The target is antibiotic biosynthesis monooxygenase from the Terrabacteria group, possibly a single domain of it.

Target sequence: MGYVLAVEWTAKAGQGDRIAEIQREFAPLARQEPGCRKFFVSRSGDDPDVFFLYEEYDDEAAFDAHLETPHFDRLIRGAALDLLAGSQKAIYEPLD

Starting nanobody, numbered sequentially along the chain: EVQLVESGGGLVQAGGSLRLSCVASGILVSKLLLAWYRQPPGNERDWVATIFKDDTKYADSVKGRFTVSRDNAKNTLYLQMNSLEPEDTATYYCWDFNKDIWGQGTLVTVSS

All structures and effects described here come from a prediction model, not from measurement, and may not reflect real binding.

## Mutant 1

The model suggests that K57N/N98Q/K99R leaves affinity far lower than that of the starting design, which remains the running best. In CDR2, Lys57 forms a salt bridge with the target's Asp73 and lies against Arg77 and Gly78; the shorter, neutral Asn barely reaches this helix. In CDR3, Gln98 adds contact with the target's Leu67, and Arg99 pairs with its Glu60. The losses in CDR2 may outweigh those gains, though no mutation is tested alone.

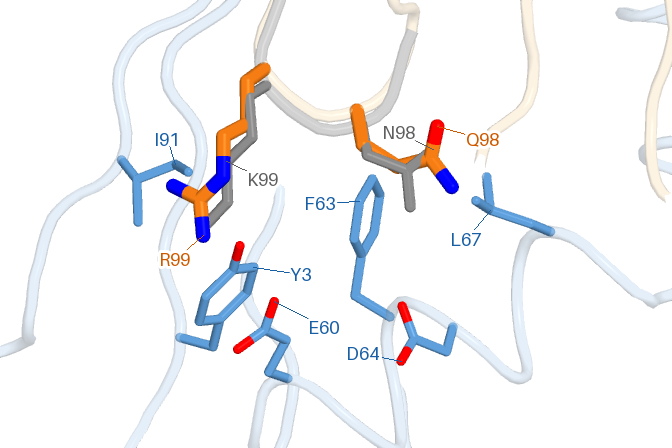
N98Q and K99R near the target's Glu60, Phe63 and Leu67, with old side chains gray, new ones orange and target residues blue. These views use one predicted model apiece and draw its polar contacts as dashes; a bond that most other predictions lack is treated as absent in the text.

## Mutant 2

Bearing the L33F mutation, the binder is predicted to bind much less strongly. Leu33, in CDR1, rests on the target's Phe72 and Arg77. Phe keeps both and adds Leu81, so the contacts do not explain the drop. A rigid ring may fit this spot less well than the smaller Leu.

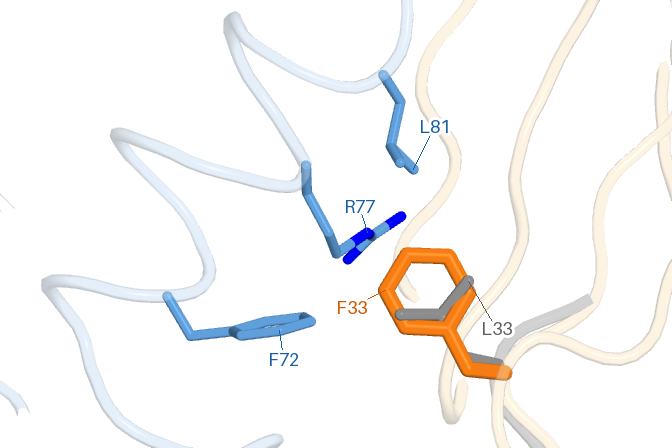
L33F beside the target's Phe72, Arg77 and Leu81.

## Mutant 3

D55E/F97A/N98S has a strongly unfavorable predicted effect on binding, and the model cannot place the binder with confidence. In the running best, Asp55 of CDR2 pairs with the target's Arg77, Asn98 touches its Phe63, and Phe97 of CDR3 sits against its Leu67, Phe72 and Leu81. Removing the ring from that hydrophobic patch is a plausible cause, although the other two mutations may contribute.

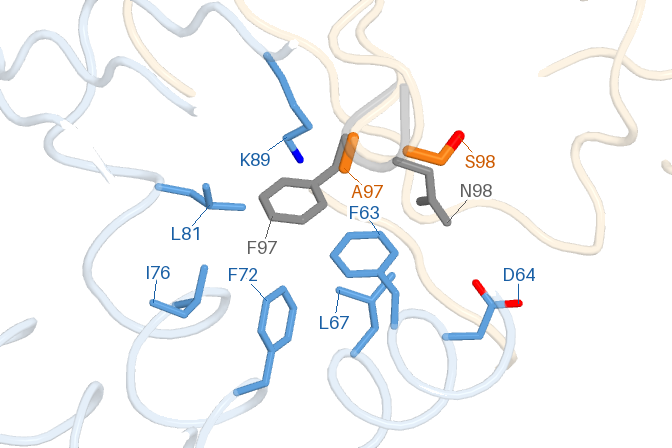
F97A and N98S, laid onto the earlier design's pose, near the target's Phe63, Leu67, Phe72 and Leu81.

## Mutant 4

The computed effect of T50Y/T56E/D100H on binding is severely detrimental, with no reliable pose. In CDR2, Thr50 hydrogen-bonds to the target's Arg77, which Thr56 only grazes. In CDR3, Asp100 hydrogen-bonds along the target's strand from Ser87 to Lys89. Rings at 50 and 100 could crowd the interface, but their effects cannot be separated.

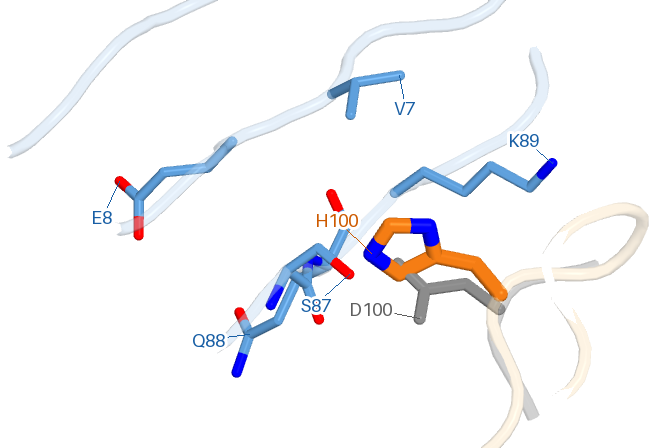
D100H beside the target's Ser87, Gln88 and Lys89.

## Mutant 5

The model suggests that K53R/K57D/N98R leaves affinity far lower than before. Arg53, in CDR2, keeps Lys53's salt bridge to the target's Glu68 but not its packing. Asp57 pairs with the target's Arg77 in place of Asp73, and Arg98 gains salt bridges to its Glu60 and Asp64. The binder's Thr50 and Asp55 each lose a hydrogen bond to Arg77. New charge pairs do not rescue this mutant, perhaps because exposed ones gain little over contact with water.

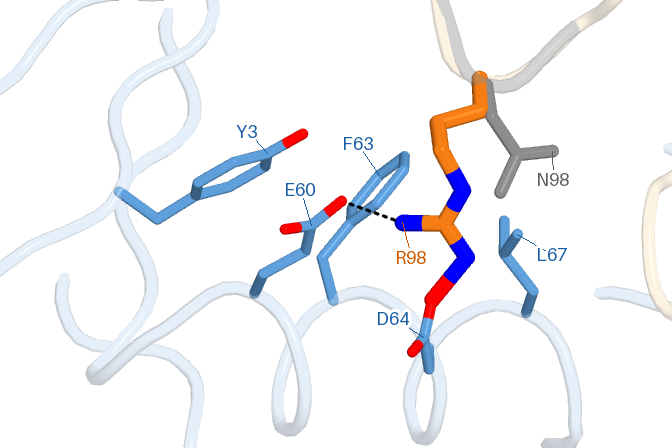
N98R near the target's Glu60, Phe63 and Asp64.

## Mutant 6

Bearing F52Y/F97R/K99Y, the binder is expected to bind much less strongly, and its placement becomes uncertain. Phe52, in CDR2, normally lies against the target's Leu67, Glu68 and Arg77, while Lys99 is peripheral. The likeliest problem is Arg97, which would bring a charge to the nonpolar patch occupied by Phe97, though this mutant does not isolate it.

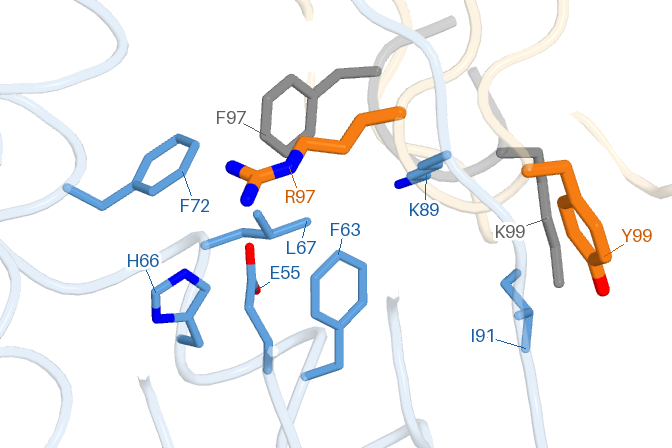
F97R and K99Y near the target's Phe63, Leu67, Phe72 and Lys89.

## Mutant 7

K57R/F97Y/N98Q has a favorable predicted effect on binding, and this mutant becomes the running best. Arg57 keeps the salt bridge to the target's Asp73 and adds a hydrogen bond to that residue's backbone. Tyr97 retains the contacts of Phe, including a backbone hydrogen bond to the target's Lys89, and extends to Phe63 and Ile76. Gln98 reaches Leu67 as well as Phe63.

Fuller coverage of the hydrophobic patch and a firmer hold on Asp73 plausibly help, but the credit belongs to the set. The Thr50 and Asp55 hydrogen bonds to the target's Arg77 disappear here too, so they seem dispensable.

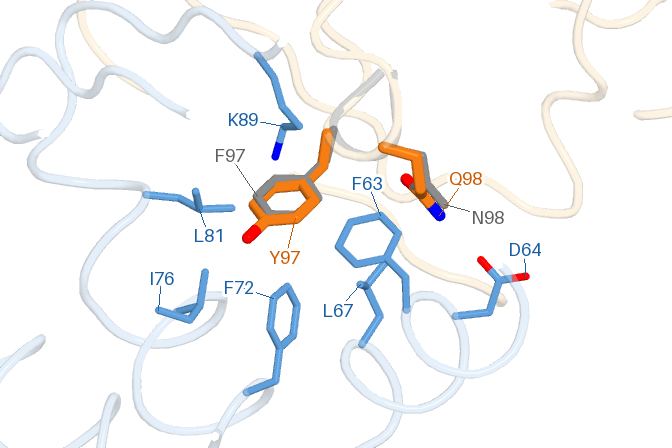
F97Y and N98Q among the target's Phe63, Leu67, Phe72, Ile76 and Leu81.

## Mutant 8

The computed effect of D100N on binding is detrimental, and the running best keeps Asp. The similarly sized but neutral Asn still lies along the target's strand and hydrogen-bonds to Ser87, but its bonding to the strand's backbone shifts from Gln88 and Lys89 to Ser87. The binder's Trp95 also loses contact with Ser87. These changes alone do not establish why the mutant fares worse.

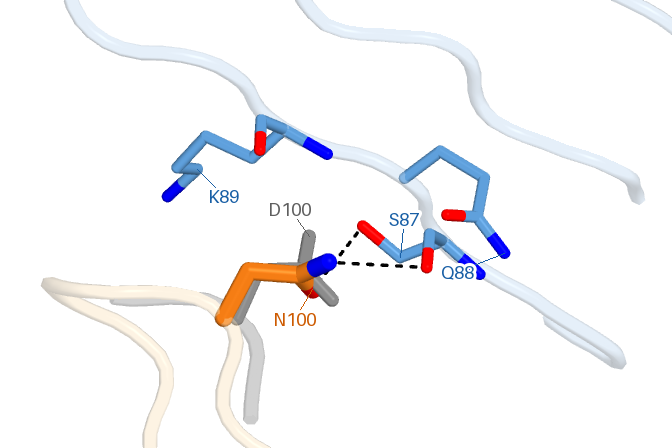
D100N beside the target's Ser87, Gln88 and Lys89.

## Mutant 9

The model suggests that K53Y/Q98N/D100E leaves affinity far below that of the running best. Tyr53 trades the salt bridge with the target's Glu68 for a hydrogen bond and packing. The shorter Asn98 hardly reaches the target's Phe63 and Leu67. Glu100 still bonds to Ser87 but not to the strand's backbone, and the binder's Trp102 loses its own hydrogen bond to Ser87. Several parts of the interface loosen together, so the cost may be shared.

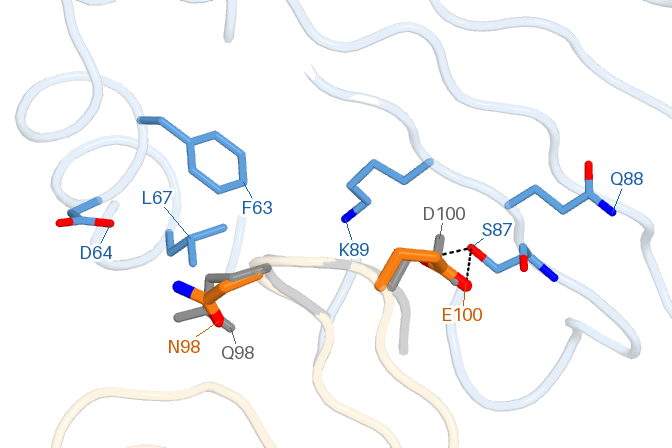
D100E and Q98N near the target's Phe63, Leu67 and Ser87 to Lys89.

## Mutant 10

Bearing the F52V mutation, the binder is predicted to bind much less strongly. The Phe52 ring spans the target's Leu67, Glu68 and Arg77, whereas Val reaches only Arg77. The binder's Thr50 and Asp55 regain their hydrogen bonds to Arg77 without making up the loss. This single mutation suggests that position 52 needs a side chain large enough to bridge these helical residues.

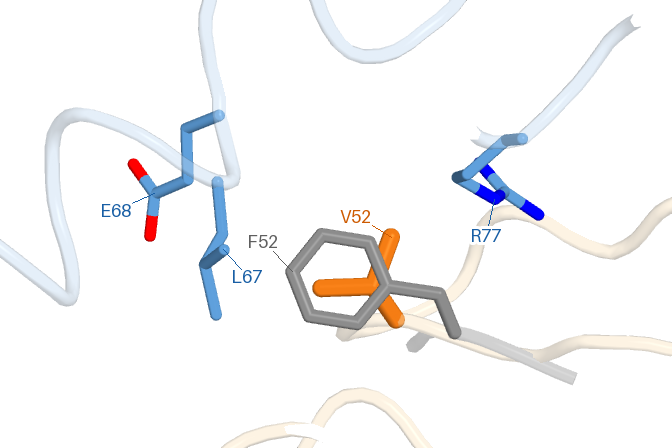
F52V near the target's Leu67, Glu68 and Arg77.

## Mutant 11

K53S/Y97E/K99V has a strongly unfavorable predicted effect, and no dependable complex emerges. In the running best, Lys53 and Lys99 form salt bridges with the target's Glu68 and Glu60, which Ser and Val cannot do. Glu97 would also put a carboxylate against the hydrophobic patch, where shedding its water is likely to be costly.

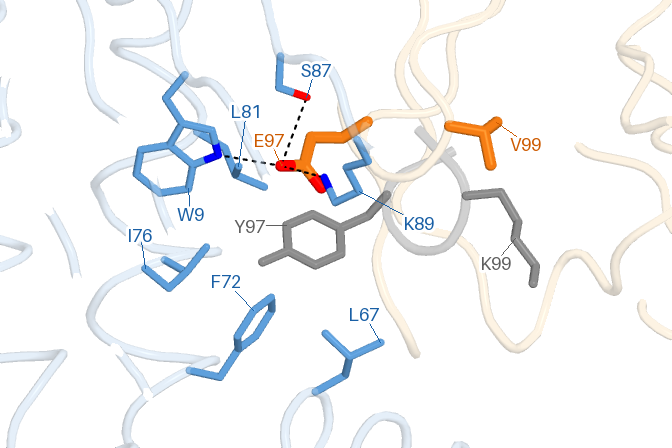
Y97E and K99V near the target's Leu67, Phe72, Ile76, Leu81 and Lys89.

## Mutant 12

The computed effect of D100Y on binding is severely detrimental. Tyr gives up Asp's hydrogen bonds to the target's Ser87, Gln88 and Lys89, and reaches across to Val7 and Trp9, hydrogen-bonding to the latter. The binder's Trp95 switches from packing on Ser87 to bonding with it. The ring finds new partners, but accommodating its bulk may strain CDR3.

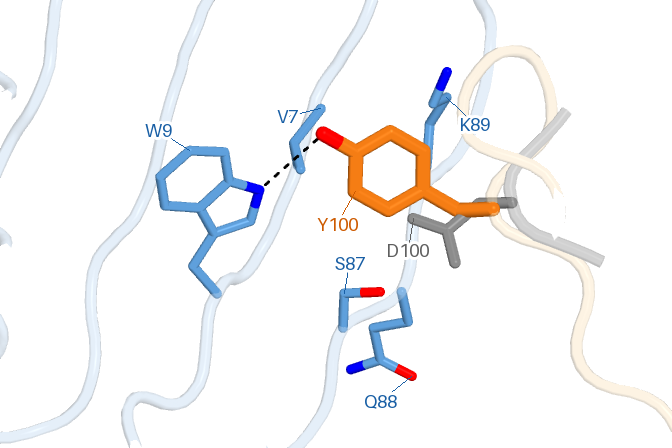
D100Y near the target's Val7, Trp9, Ser87 and Lys89.

## Mutant 13

The model suggests that L33A/K99T/D100N leaves affinity far lower than before, and it finds no convincing pose. Ala33 would give up much of Leu's packing on the target's Phe72, Arg77 and Leu81, and Thr99 cannot form the salt bridge to Glu60. D100N is already unfavorable alone, and the other two probably add to its cost.

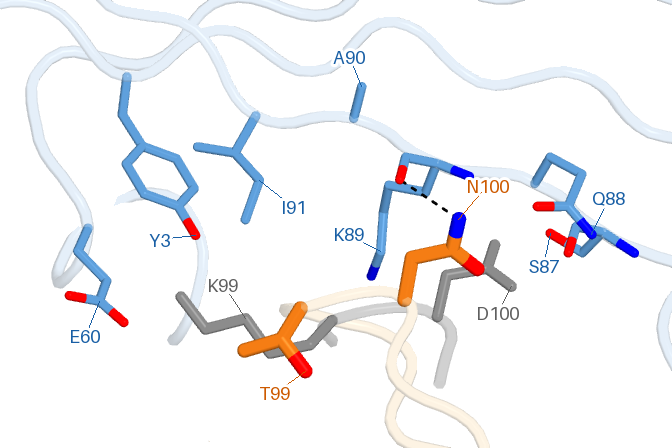
D100N and K99T near the target's Tyr3, Glu60 and Ser87 to Lys89.

## Mutant 14

Bearing L33F/Y97I/D100N, the binder is expected to bind much less strongly, with no trustworthy placement. Ile97 is hydrophobic but lacks the flat ring with which Tyr covers the target's patch around Phe72. Since L33F and D100N each fare poorly as single mutations, this result says little about Ile itself.

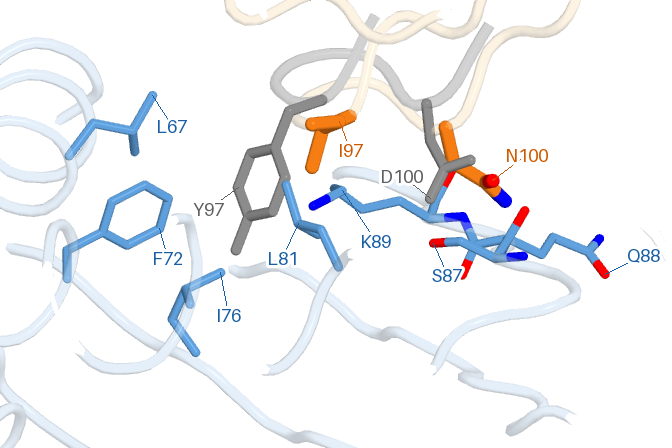
Y97I and D100N, laid onto the earlier design's pose, near the target's Leu67, Phe72, Leu81 and Ser87 to Lys89.

## Mutant 15

R57L/Y97W/D100N has a strongly unfavorable predicted effect and leaves the pose unresolved. Leu57 can supply neither the salt bridge nor the hydrogen bond that Arg makes with the target's Asp73. Trp97 brings a larger ring to the hydrophobic patch. With the unfavorable D100N also present, the blame cannot be divided.

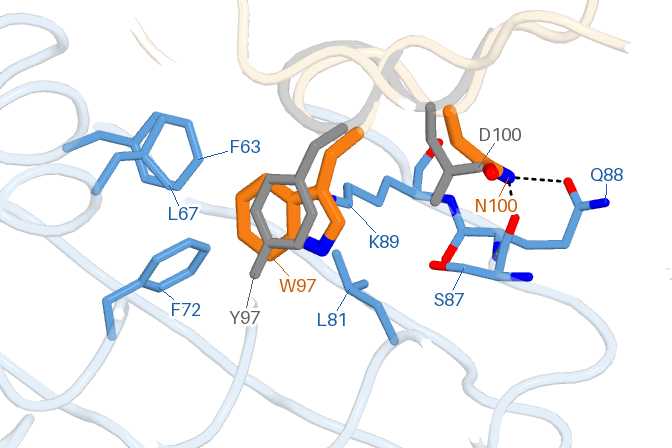
Y97W and D100N near the target's Phe63, Leu67, Phe72 and Ser87 to Lys89.

## Mutant 16

The computed effect of K53N/R57H/Y97F on binding is severely detrimental, and the model settles on no clear pose. Phe97 is compatible with the interface in the starting design, so suspicion falls on CDR2. Asn53 and His57 are shorter and largely uncharged, and probably forfeit the salt bridges to the target's Glu68 and Asp73 together.

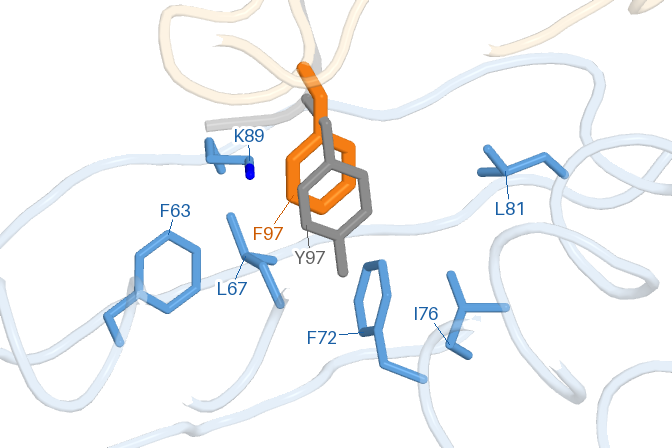
Y97F among the target's Phe63, Leu67, Phe72, Ile76 and Leu81.

## Mutant 17

The model suggests that T50Y/F52D/D100Q leaves affinity far lower than before, without a credible pose. Thr50 only brushes the target's Leu81, and Gln100 lengthens the side chain facing its strand. Asp52 replaces an important ring with a small acid beside the target's Glu68. Lost packing and charge repulsion there could be enough, though the other mutations may matter too.

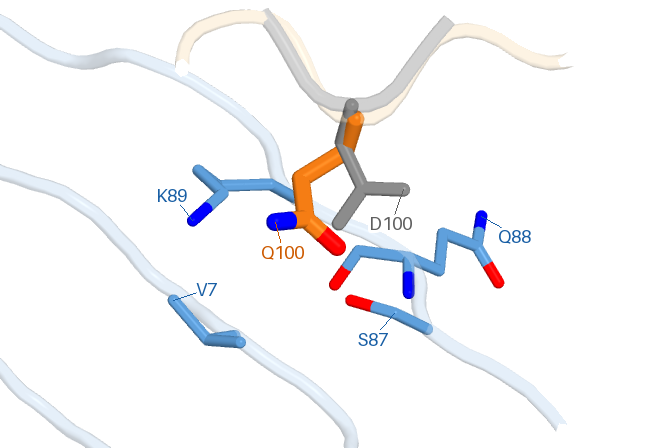
D100Q, laid onto the earlier design's pose, near the target's Val7 and Ser87 to Lys89.

## Mutant 18

Bearing the Y97W mutation, the binder is predicted to bind much less strongly. Trp keeps most of Tyr's contacts and adds packing on the target's Trp9 and Lys89, but loses Phe63. Elsewhere, the binder's Leu33, Arg45 and Trp95 come away from the target's Leu81, Ala85 and Ser87, respectively. The double ring may be too large for the site, shifting the rest of the binder.

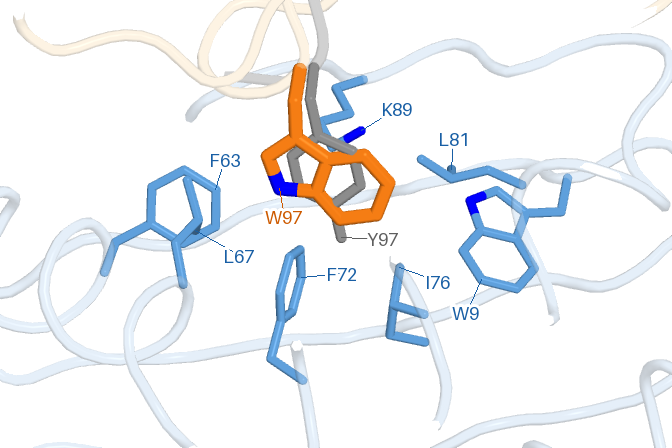
Y97W among the target's Trp9, Phe63, Leu67, Phe72 and Leu81.

## Mutant 19

D100G has a favorable predicted effect on binding, and this mutant becomes the running best. Gly gives up all of Asp's hydrogen bonds and packing along the target's Ser87 to Lys89, and only grazes Lys89. The contacts do not explain the gain. Gly may relieve crowding or let CDR3 adopt a more comfortable backbone shape, which would fit the poor showing of Asn and Tyr here.

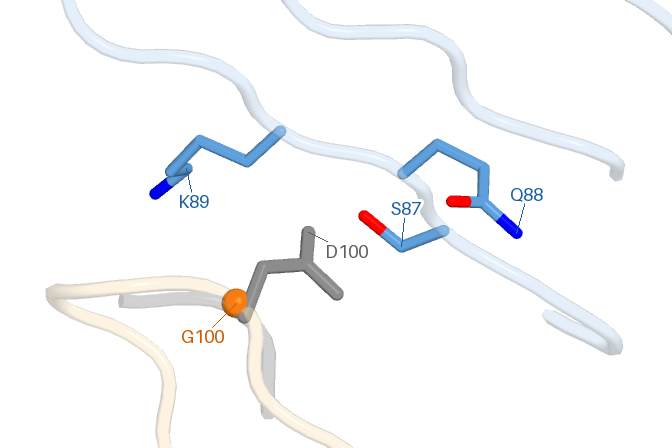
D100G beside the target's Ser87, Gln88 and Lys89.

## What the predictions favor

The best design overall carries K57R/F97Y/N98Q/D100G. It has a confidently modelled interface and is predicted to bind far better than the starting design.

Final sequence: EVQLVESGGGLVQAGGSLRLSCVASGILVSKLLLAWYRQPPGNERDWVATIFKDDTRYADSVKGRFTVSRDNAKNTLYLQMNSLEPEDTATYYCWDYQKGIWGQGTLVTVSS

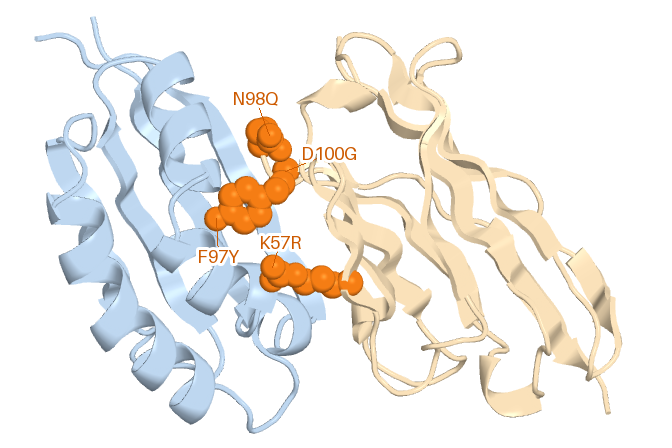
The whole final complex, with the target pale blue, the binder pale orange and side chains that differ from the start as orange spheres.

The predictions favor a close fit to the target's hydrophobic patch of Phe63, Leu67, Phe72, Ile76 and Leu81. Binder position 97 suits a single aromatic ring, with Tyr in the best design, flanked by Gln98. Phe52 and Leu33 complete the packing, and single mutations support keeping both.

Around this patch, the favored design places long, positive side chains at 53, 57 and 99, facing the target's Glu68, Asp73 and Glu60, and Asp55 against its Arg77. These positions change only in combinations, so their individual worth is less certain. The binder's Tyr37, Glu44, Asp46, Trp47, Trp95 and Trp102 contact the target's Lys12 and the stretch from Leu81 to Ser87, but remain untested. At position 100, Gly is preferred to every side chain tried.

The model argues against extra bulk at 33, 97 or 100, a smaller residue at 52 and, more tentatively, a charge at 97 or loss of the positive charge at 57. On this target, added contacts are a poor guide to predicted affinity, and the fit of each side chain appears to matter more.